The target is a PilZ domain-containing protein from an Acidobacteriota bacterium, and the sequence shown may be just one domain of it. The site is a patch of beta strands and neighbouring loops, and the binder is a nanobody. All structures and binding outcomes here are computed predictions, and none comes from an experiment.

Target sequence: MTAPAPKRSSRSRRRFPRYQLDIRIVVHVFRAGVNSTVWGRSTVIGQEGIGGTLTGDLEVGEVVGLEFTLPLSRQPTKLRAIVRYKNGFQYGLEFLAMDAMQREAIRRACGILPLSS

Starting nanobody: EVQLVESGGGLVRAGGSLRLSCAASLRTSSSRIRNFGWFRQDPGKEREFVAAINWRDGNTSYPDSVKGRFTISKDNARNAVYLQMNNLKPEDTAVYYCAVKAIDYETGGYATYWGQGTQVTVSS

The predicted pose of the binder on its target:
Amino acid sequence: MTAPAPKRSSRSRRRFPRYQLDIRIVVHVFRAGVNSTVWGRSTVIGQEGIGGTLTGDLEVGEVVGLEFTLPLSRQPTKLRAIVRYKNGFQYGLEFLAMDAMQREAIRRACGILPLSS
Amino acid sequence: EVQLVESGGGLVRAGGSLRLSCAASLRTSSSRIRNFGWFRQDPGKEREFVAAINWRDGNTSYPDSVKGRFTISKDNARNAVYLQMNNLKPEDTAVYYCAVKAIDYETGGYATYWGQGTQVTVSS
Repeated sequence: MTAPAPKRSSRSRRRFPRYQLDIRIVVHVFRAGVNSTVWGRSTVIGQEGIGGTLTGDLEVGEVVGLEFTLPLSRQPTKLRAIVRYKNGFQYGLEFLAMDAMQREAIRRACGILPLSS
Repeated sequence: EVQLVESGGGLVRAGGSLRLSCAASLRTSSSRIRNFGWFRQDPGKEREFVAAINWRDGNTSYPDSVKGRFTISKDNARNAVYLQMNNLKPEDTAVYYCAVKAIDYETGGYATYWGQGTQVTVSS
């Protein structure tokens, strides 16, 4: 375990550290031919995903568009993600198909954020 | 369809306490409450999560900004939740909205319903 690495438990599936991050996130949902927008705020971010609280409803396994602006970035990060976890109003989303610039932007932001654990 | 009524907001000095209440009215027999929660919205910011309680098992969750100061509780018989807010700070000033996630057996999906909000103002 890295210090202060997240404790390994039956609930944890993260292979990378998570960091505390409280920023606005926008979720773009497309269901049955209808576009909709779900708003929220992040609570944690890591190299492979973002966790947060949302004002709307998503299903585990659903692929959505994500939009958020990271610390140290001037431009929004726009990428696709899959819903991996939900608990009430809290959701965990795994990033999909990131390009190198997106991976680097997340890495830079994580480098200045407090470790979550 | 679910309708929510909040109450208990007001003006309080820093360090003080307030208790918010929210009651749900289920307009159809096809609706069941799954989760109840509170969000708040500062002037100029998006709504942020404050507290939630799982309707069946009573498990609660809070962000770090309020943990230890705020407590959510429920009354299943009244379809109500409460938010006890202690050691209030000026940054807690916001409109507080209750929210409920309910399953609608007619459509088979979850929906989130919102109250109209109650103002909490914390003065220095």

Numbering runs sequentially along each chain rather than by an antibody scheme. In the starting model, the nanobody's framework residues F39, F49 and W114 cover target T53, T55 and F89, while its E46 lies against target W39 and forms a salt bridge with target R24. The nanobody's CDR loops meet target D57, G88, F89 and Y91.

Every edit is in the nanobody. Each mutant is made from the baseline, the best design so far, and compared with it.

## Mutant 1

What happens with F36L in CDR1 and T112D in CDR3?

The pair is predicted to be strongly deleterious, leaving no reliable binding mode. F36 only grazes target F89, but T112 hydrogen-bonds to target D57, including through the backbone. An aspartate here would put negative charge beside negative charge, a plausible problem, although F36L may contribute.

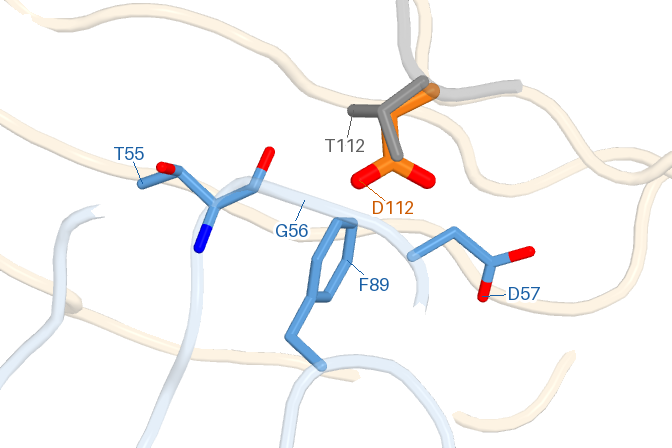
T112D is shown with target T55, G56, D57 and F89, with the old side chain gray, the new one orange and the target's residues blue. The close-ups each come from a single predicted structure, whose polar contacts are dashed; the description keeps to bonds found in a majority of the models.

## Mutant 2

How does the nanobody fare with S61Y in CDR2 and T112S?

This mutant is also predicted to be strongly deleterious, and its placement is uncertain. S61 lightly touches target Q90, where tyrosine adds considerable bulk. Serine at 112 keeps a hydroxyl that could bond to target D57 but loses threonine's methyl group. Either edit could be responsible.

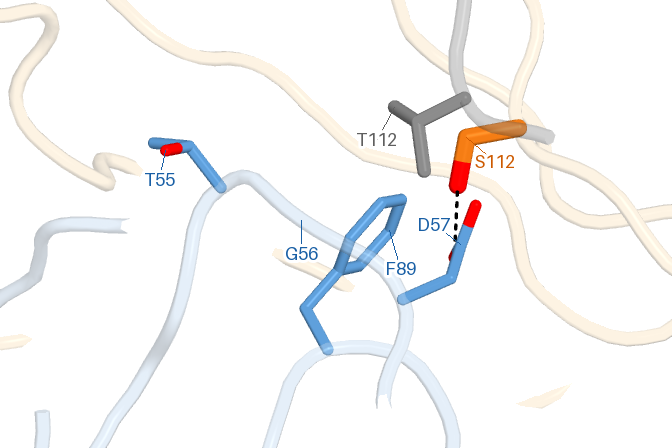
T112S is shown near target T55, G56, D57 and F89.

## Mutant 3

What comes of combining N35L, S61R, A99M and K101T?

The predicted effect is strongly deleterious, with no dependable model of the complex. In the baseline, N35 of CDR1 rests against target G88, and A99 of CDR3 against target F89. Nearby K101 forms a salt bridge with target D57, lies along target G88 and F89, and hydrogen-bonds to target Y91. Threonine lacks lysine's reach and charge, making it one suspect among the four.

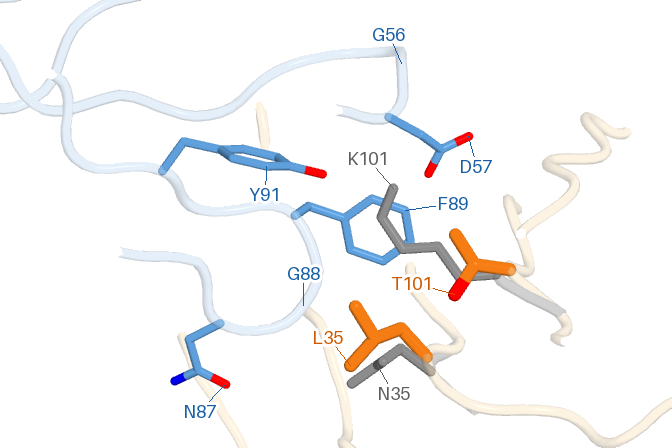
K101T and N35L are laid onto the baseline's pose near target D57, G88, F89 and Y91.

## Mutant 4

What do two leucines, G37L in CDR1 and S61L in CDR2, do?

Together they are predicted to be deleterious. G37 just brushes target F89, and S61 target Q90. In the mutant, L37 sits against target T55 and L61 against target T53 and F89, but the nanobody binds in a different pose. The added bulk may displace it, so new hydrophobic contacts need not mean a better fit.

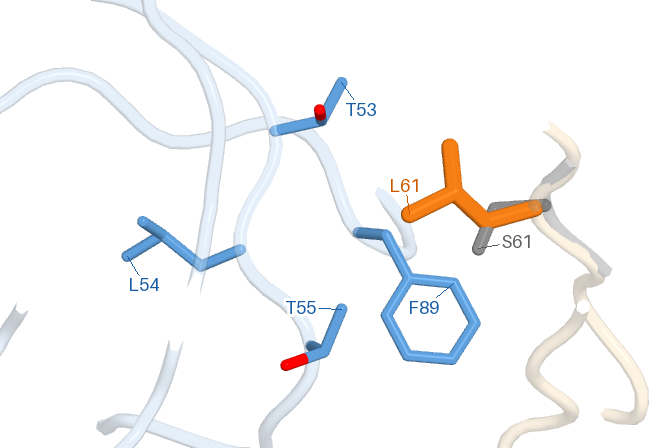
S61L is shown with target T53, L54, T55 and F89, the old binder laid onto the new pose.

## Mutant 5

What is the effect of F36M with Y110T in CDR3?

This pair is predicted to be beneficial and becomes the baseline. M36 skims target F89, as phenylalanine did. Y110 makes slight contact with target D57 and K86, and T110 with target D57 and E59. A small polar side chain may suit this charged edge, but such faint contacts do not explain the gain or show which edit supplies it.

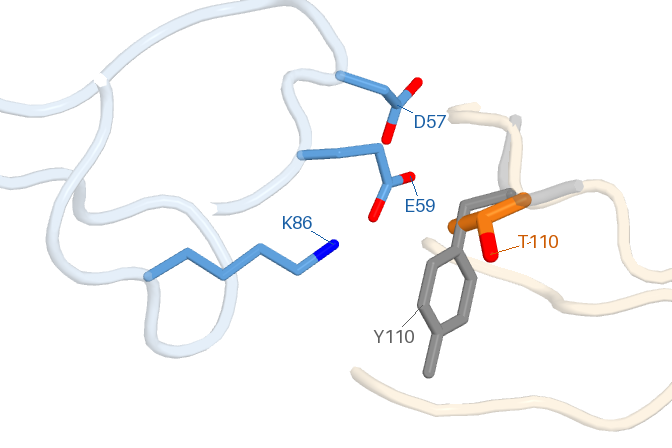
Y110T is shown beside target D57, E59 and K86.

## Mutant 6

What follows from A52L in CDR2 and A111S in CDR3?

The combination is predicted to be strongly deleterious, and no convincing pose emerges. A52 lies directly against target F89, while A111 is only marginally in contact with target D57. Leucine may be too large for the space beside the ring, although A52L is not tested alone.

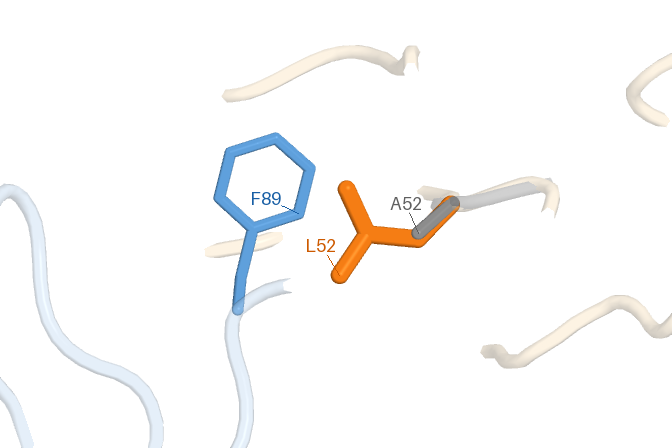
A52L is laid onto the baseline's pose next to target F89.

## Mutant 7

How do G37S, A52L, A111Y and T112S behave together?

They are predicted to be strongly deleterious, with the binding mode unresolved. G37 and A52, both beside target F89, grow larger, while A111 and T112, both beside target D57, change shape. A52L and T112S each appear in an earlier unfavorable mutant, but always with other edits, so the cause stays open.

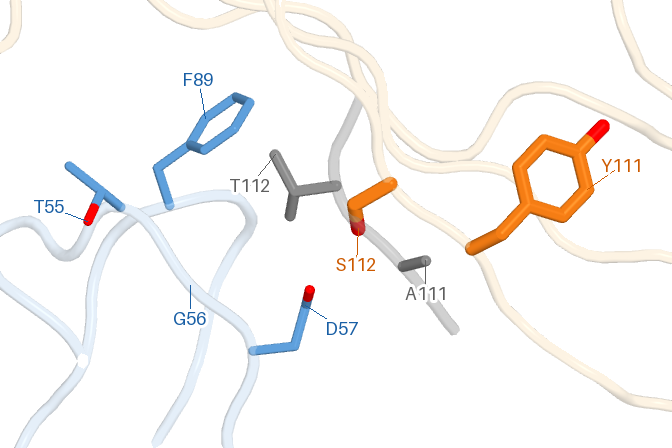
T112S and A111Y are laid onto the baseline's pose near target T55, G56, D57 and F89.

## Mutant 8

Where do G37H, A52F, K101R and T110L lead?

This set is predicted to be strongly deleterious and cannot be placed reliably. Rings at 37 and 52 could crowd target F89, and leucine at 110 brings a hydrophobic group near target D57 and E59. Arginine keeps the charge of K101, which in this baseline also hydrogen-bonds to the backbone of target G56, but its broader tip may fit differently.

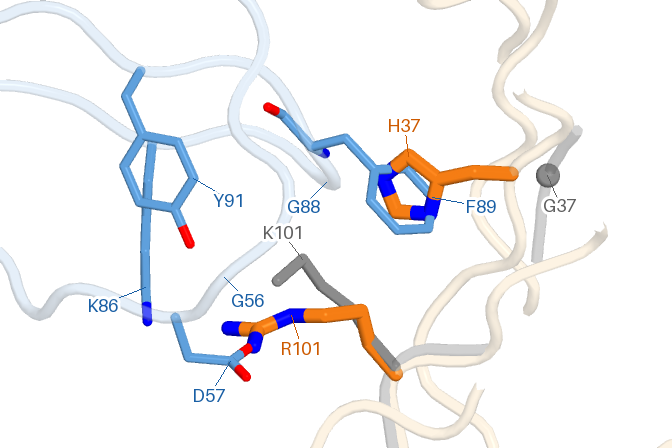
K101R and G37H are laid onto the baseline's pose near target G56, D57, F89 and Y91.

## Mutant 9

What does Y105T in CDR3 do by itself?

It is predicted to be neutral, and the baseline stays. Neither tyrosine nor threonine keeps a lasting contact with the target, which probably explains why the ring is dispensable.

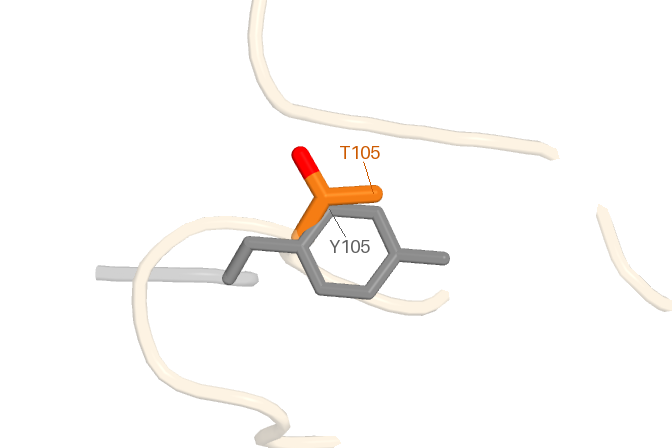
Y105T is shown with no target residue close enough to draw.

## Mutant 10

And what does K101Y do by itself?

This single edit is predicted to be strongly deleterious, leaving no trustworthy pose. Lysine's hydrocarbon stem can lie along target G88 and F89 while its charged tip reaches target G56, D57 and Y91. Tyrosine is rigid and uncharged and cannot form the salt bridge. Here the loss belongs to position 101, probably through both shape and charge.

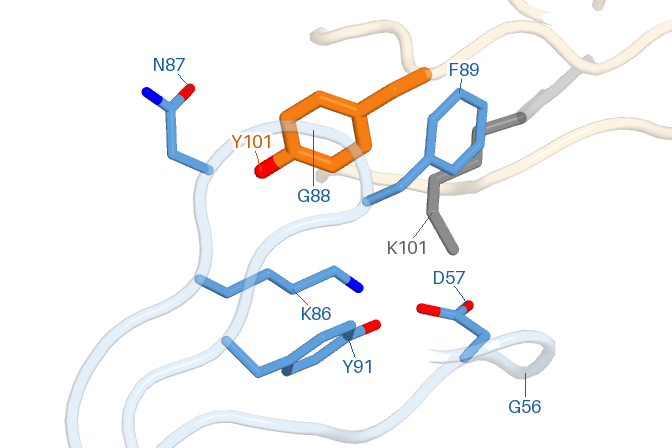
K101Y is shown among target G56, D57, G88, F89 and Y91.

## Mutant 11

How does the design respond to A99L?

The edit is predicted to be strongly deleterious, and the complex loses its defined arrangement. Alanine's methyl group already meets target F89. Leucine is also hydrophobic, so the likely problem is size, which would fit the mutant containing A99M too.

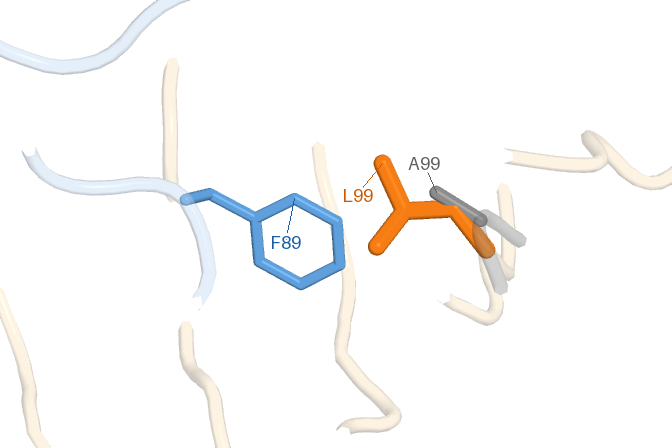
A99L is shown beside target F89.

## Mutant 12

What about A99R together with A111G?

Again the predicted result is strongly deleterious, without a credible pose. Arginine puts a long, charged side chain where alanine meets target F89, consistent with a shortage of room. Glycine removes the methyl group near target D57 and may also loosen CDR3.

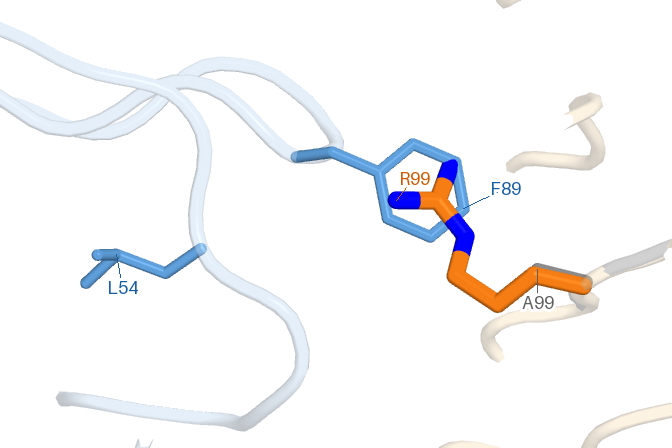
A99R is laid onto the baseline's pose near target L54 and F89.

## Mutant 13

What happens with A111K alone?

It is predicted to be beneficial and is carried forward. Like alanine, lysine only grazes target D57, with no salt bridge. Elsewhere, nanobody F39 regains the contact with target T55 seen in the starting design. Positive charge near an acidic loop may help, or the nanobody may settle slightly differently, but the contacts do not decide this.

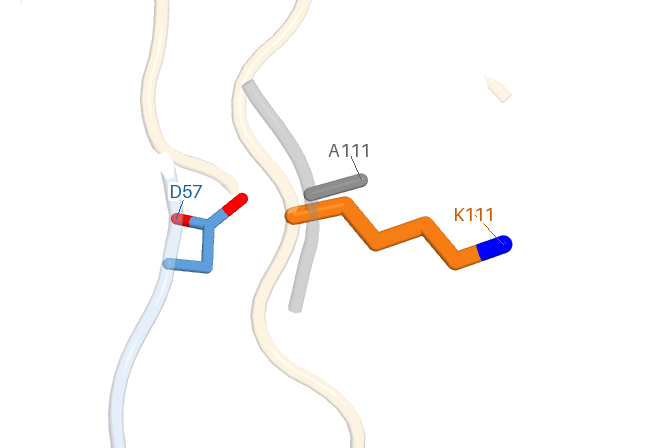
A111K is shown near target D57.

## Mutant 14

What results from G37P, A99P, K101L and T110S?

The four are predicted to be strongly deleterious, with no settled binding mode. Prolines at 37 and 99 could distort the backbone beside target F89. Leucine cannot reproduce the bonds from K101 to target D57 and Y91. T110S is a milder change near target D57, E59 and K86, and its share is unknown.

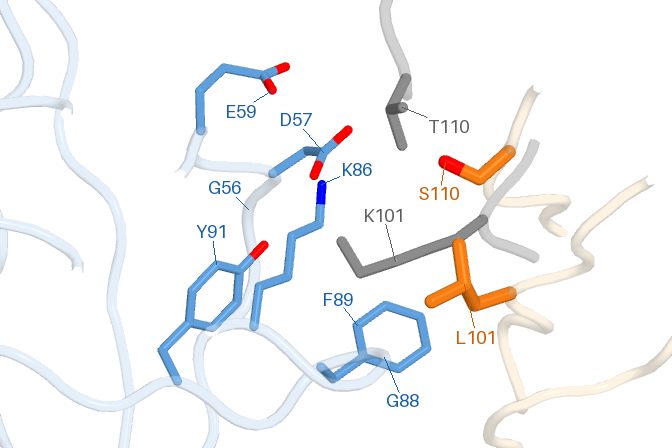
K101L and T110S are shown near target D57, E59, K86, F89 and Y91.

## Mutant 15

How do G37D and K101P fare as a pair?

They are predicted to be strongly deleterious, and the pose is undetermined. Proline removes the lysine that links target D57, G88, F89 and Y91. Aspartate adds bulk and charge where glycine brushes target F89, so both edits could contribute.

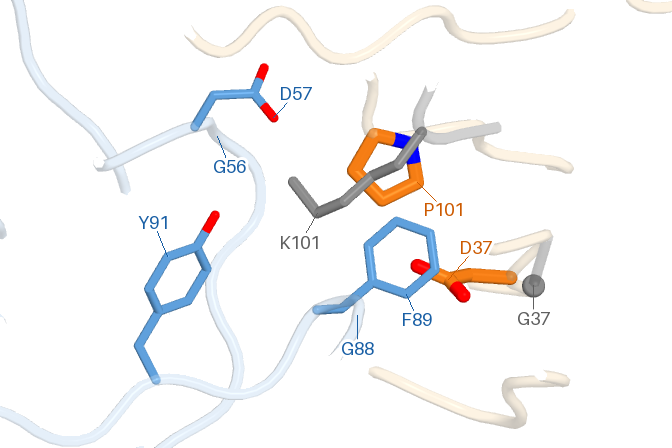
K101P and G37D are laid onto the baseline's pose near target D57, G88, F89 and Y91.

## Mutant 16

What is the outcome of N35D, G37E, N54D and T112W?

This combination is predicted to be strongly deleterious and gives no dependable pose. Acids replace N35 against target G88, G37 near target F89, and N54 of CDR2, which just reaches target N87. Tryptophan removes the hydroxyl of T112 and adds a large ring beside target D57. No single edit can be blamed.

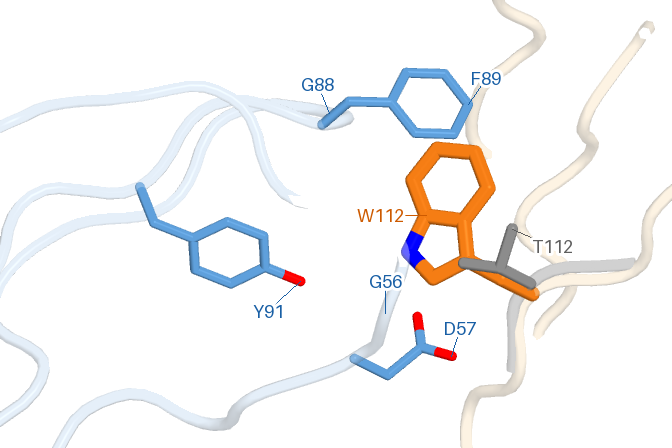
T112W is laid onto the baseline's pose near target G56, D57, G88, F89 and Y91.

## Mutant 17

What happens when N35D is combined with R56N, Y105T and G109R?

The set is predicted to be beneficial and becomes the baseline. D35 rests against target G88 as asparagine did, so aspartate can be accommodated here. Nanobody positions 56 in CDR2 and 105 in CDR3 make no persistent target contact before or after. G109 in CDR3 makes none either, but R109 comes near target R31, a potentially repulsive pairing. These contacts do not explain the gain, and no one edit earns the credit.

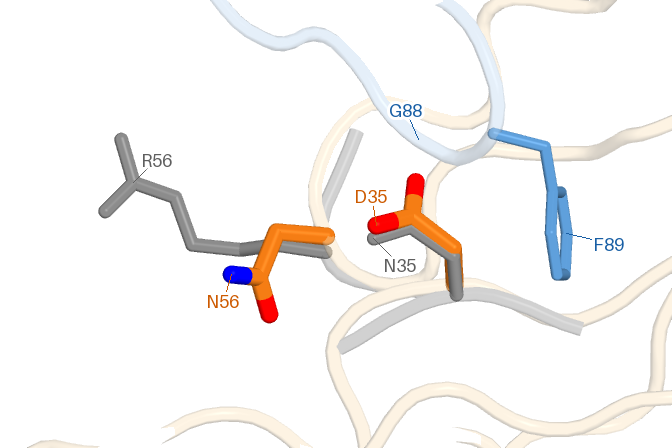
N35D and R56N are shown with target G88 and F89.

## The resulting design

Mutant 17 is the best design overall, carrying N35D, F36M, R56N, Y105T, G109R, Y110T and A111K. It is predicted to be a large improvement on the start, with a confidently modelled interface.

Final nanobody: EVQLVESGGGLVRAGGSLRLSCAASLRTSSSRIRDMGWFRQDPGKEREFVAAINWNDGNTSYPDSVKGRFTISKDNARNAVYLQMNNLKPEDTAVYYCAVKAIDTETGRTKTYWGQGTQVTVSS

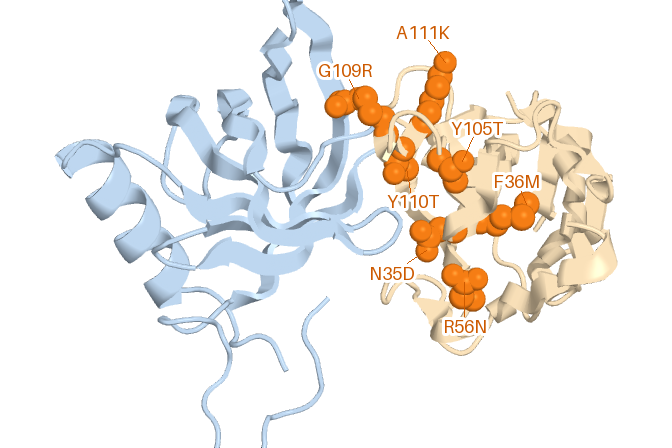
The whole final complex is shown with the target pale blue, the binder pale orange and the side chains that differ from the start as orange spheres.

## What this target wants from a binder

The predictions favor a close fit around target F89, with alanines at nanobody positions 52 and 99 and glycine at 37. Every mutant that enlarges one of these fares worse, though only A99L shows this in isolation. Asparagine or aspartate at 35 fits against target G88.

At the target's G56–E59 loop, the predictions favor lysine at 101, which bonds to target G56, D57 and Y91, and threonine at 112, which bonds to target D57. The evidence is firmer for K101, since T112 never changes alone. Lysine improves on alanine at 111, and the final model has a backbone hydrogen bond from T110 to target E59.

The nanobody's aromatic F39, F49 and W114 cover target T53, T55 and F89, and its acidic E46 meets target R24 and W39. These positions are never edited, so their importance is inferred from contacts alone.

Overall, the predictions favor making changes at the interface's edge, while avoiding bulk beside target F89 and the loss of polar partners for target D57.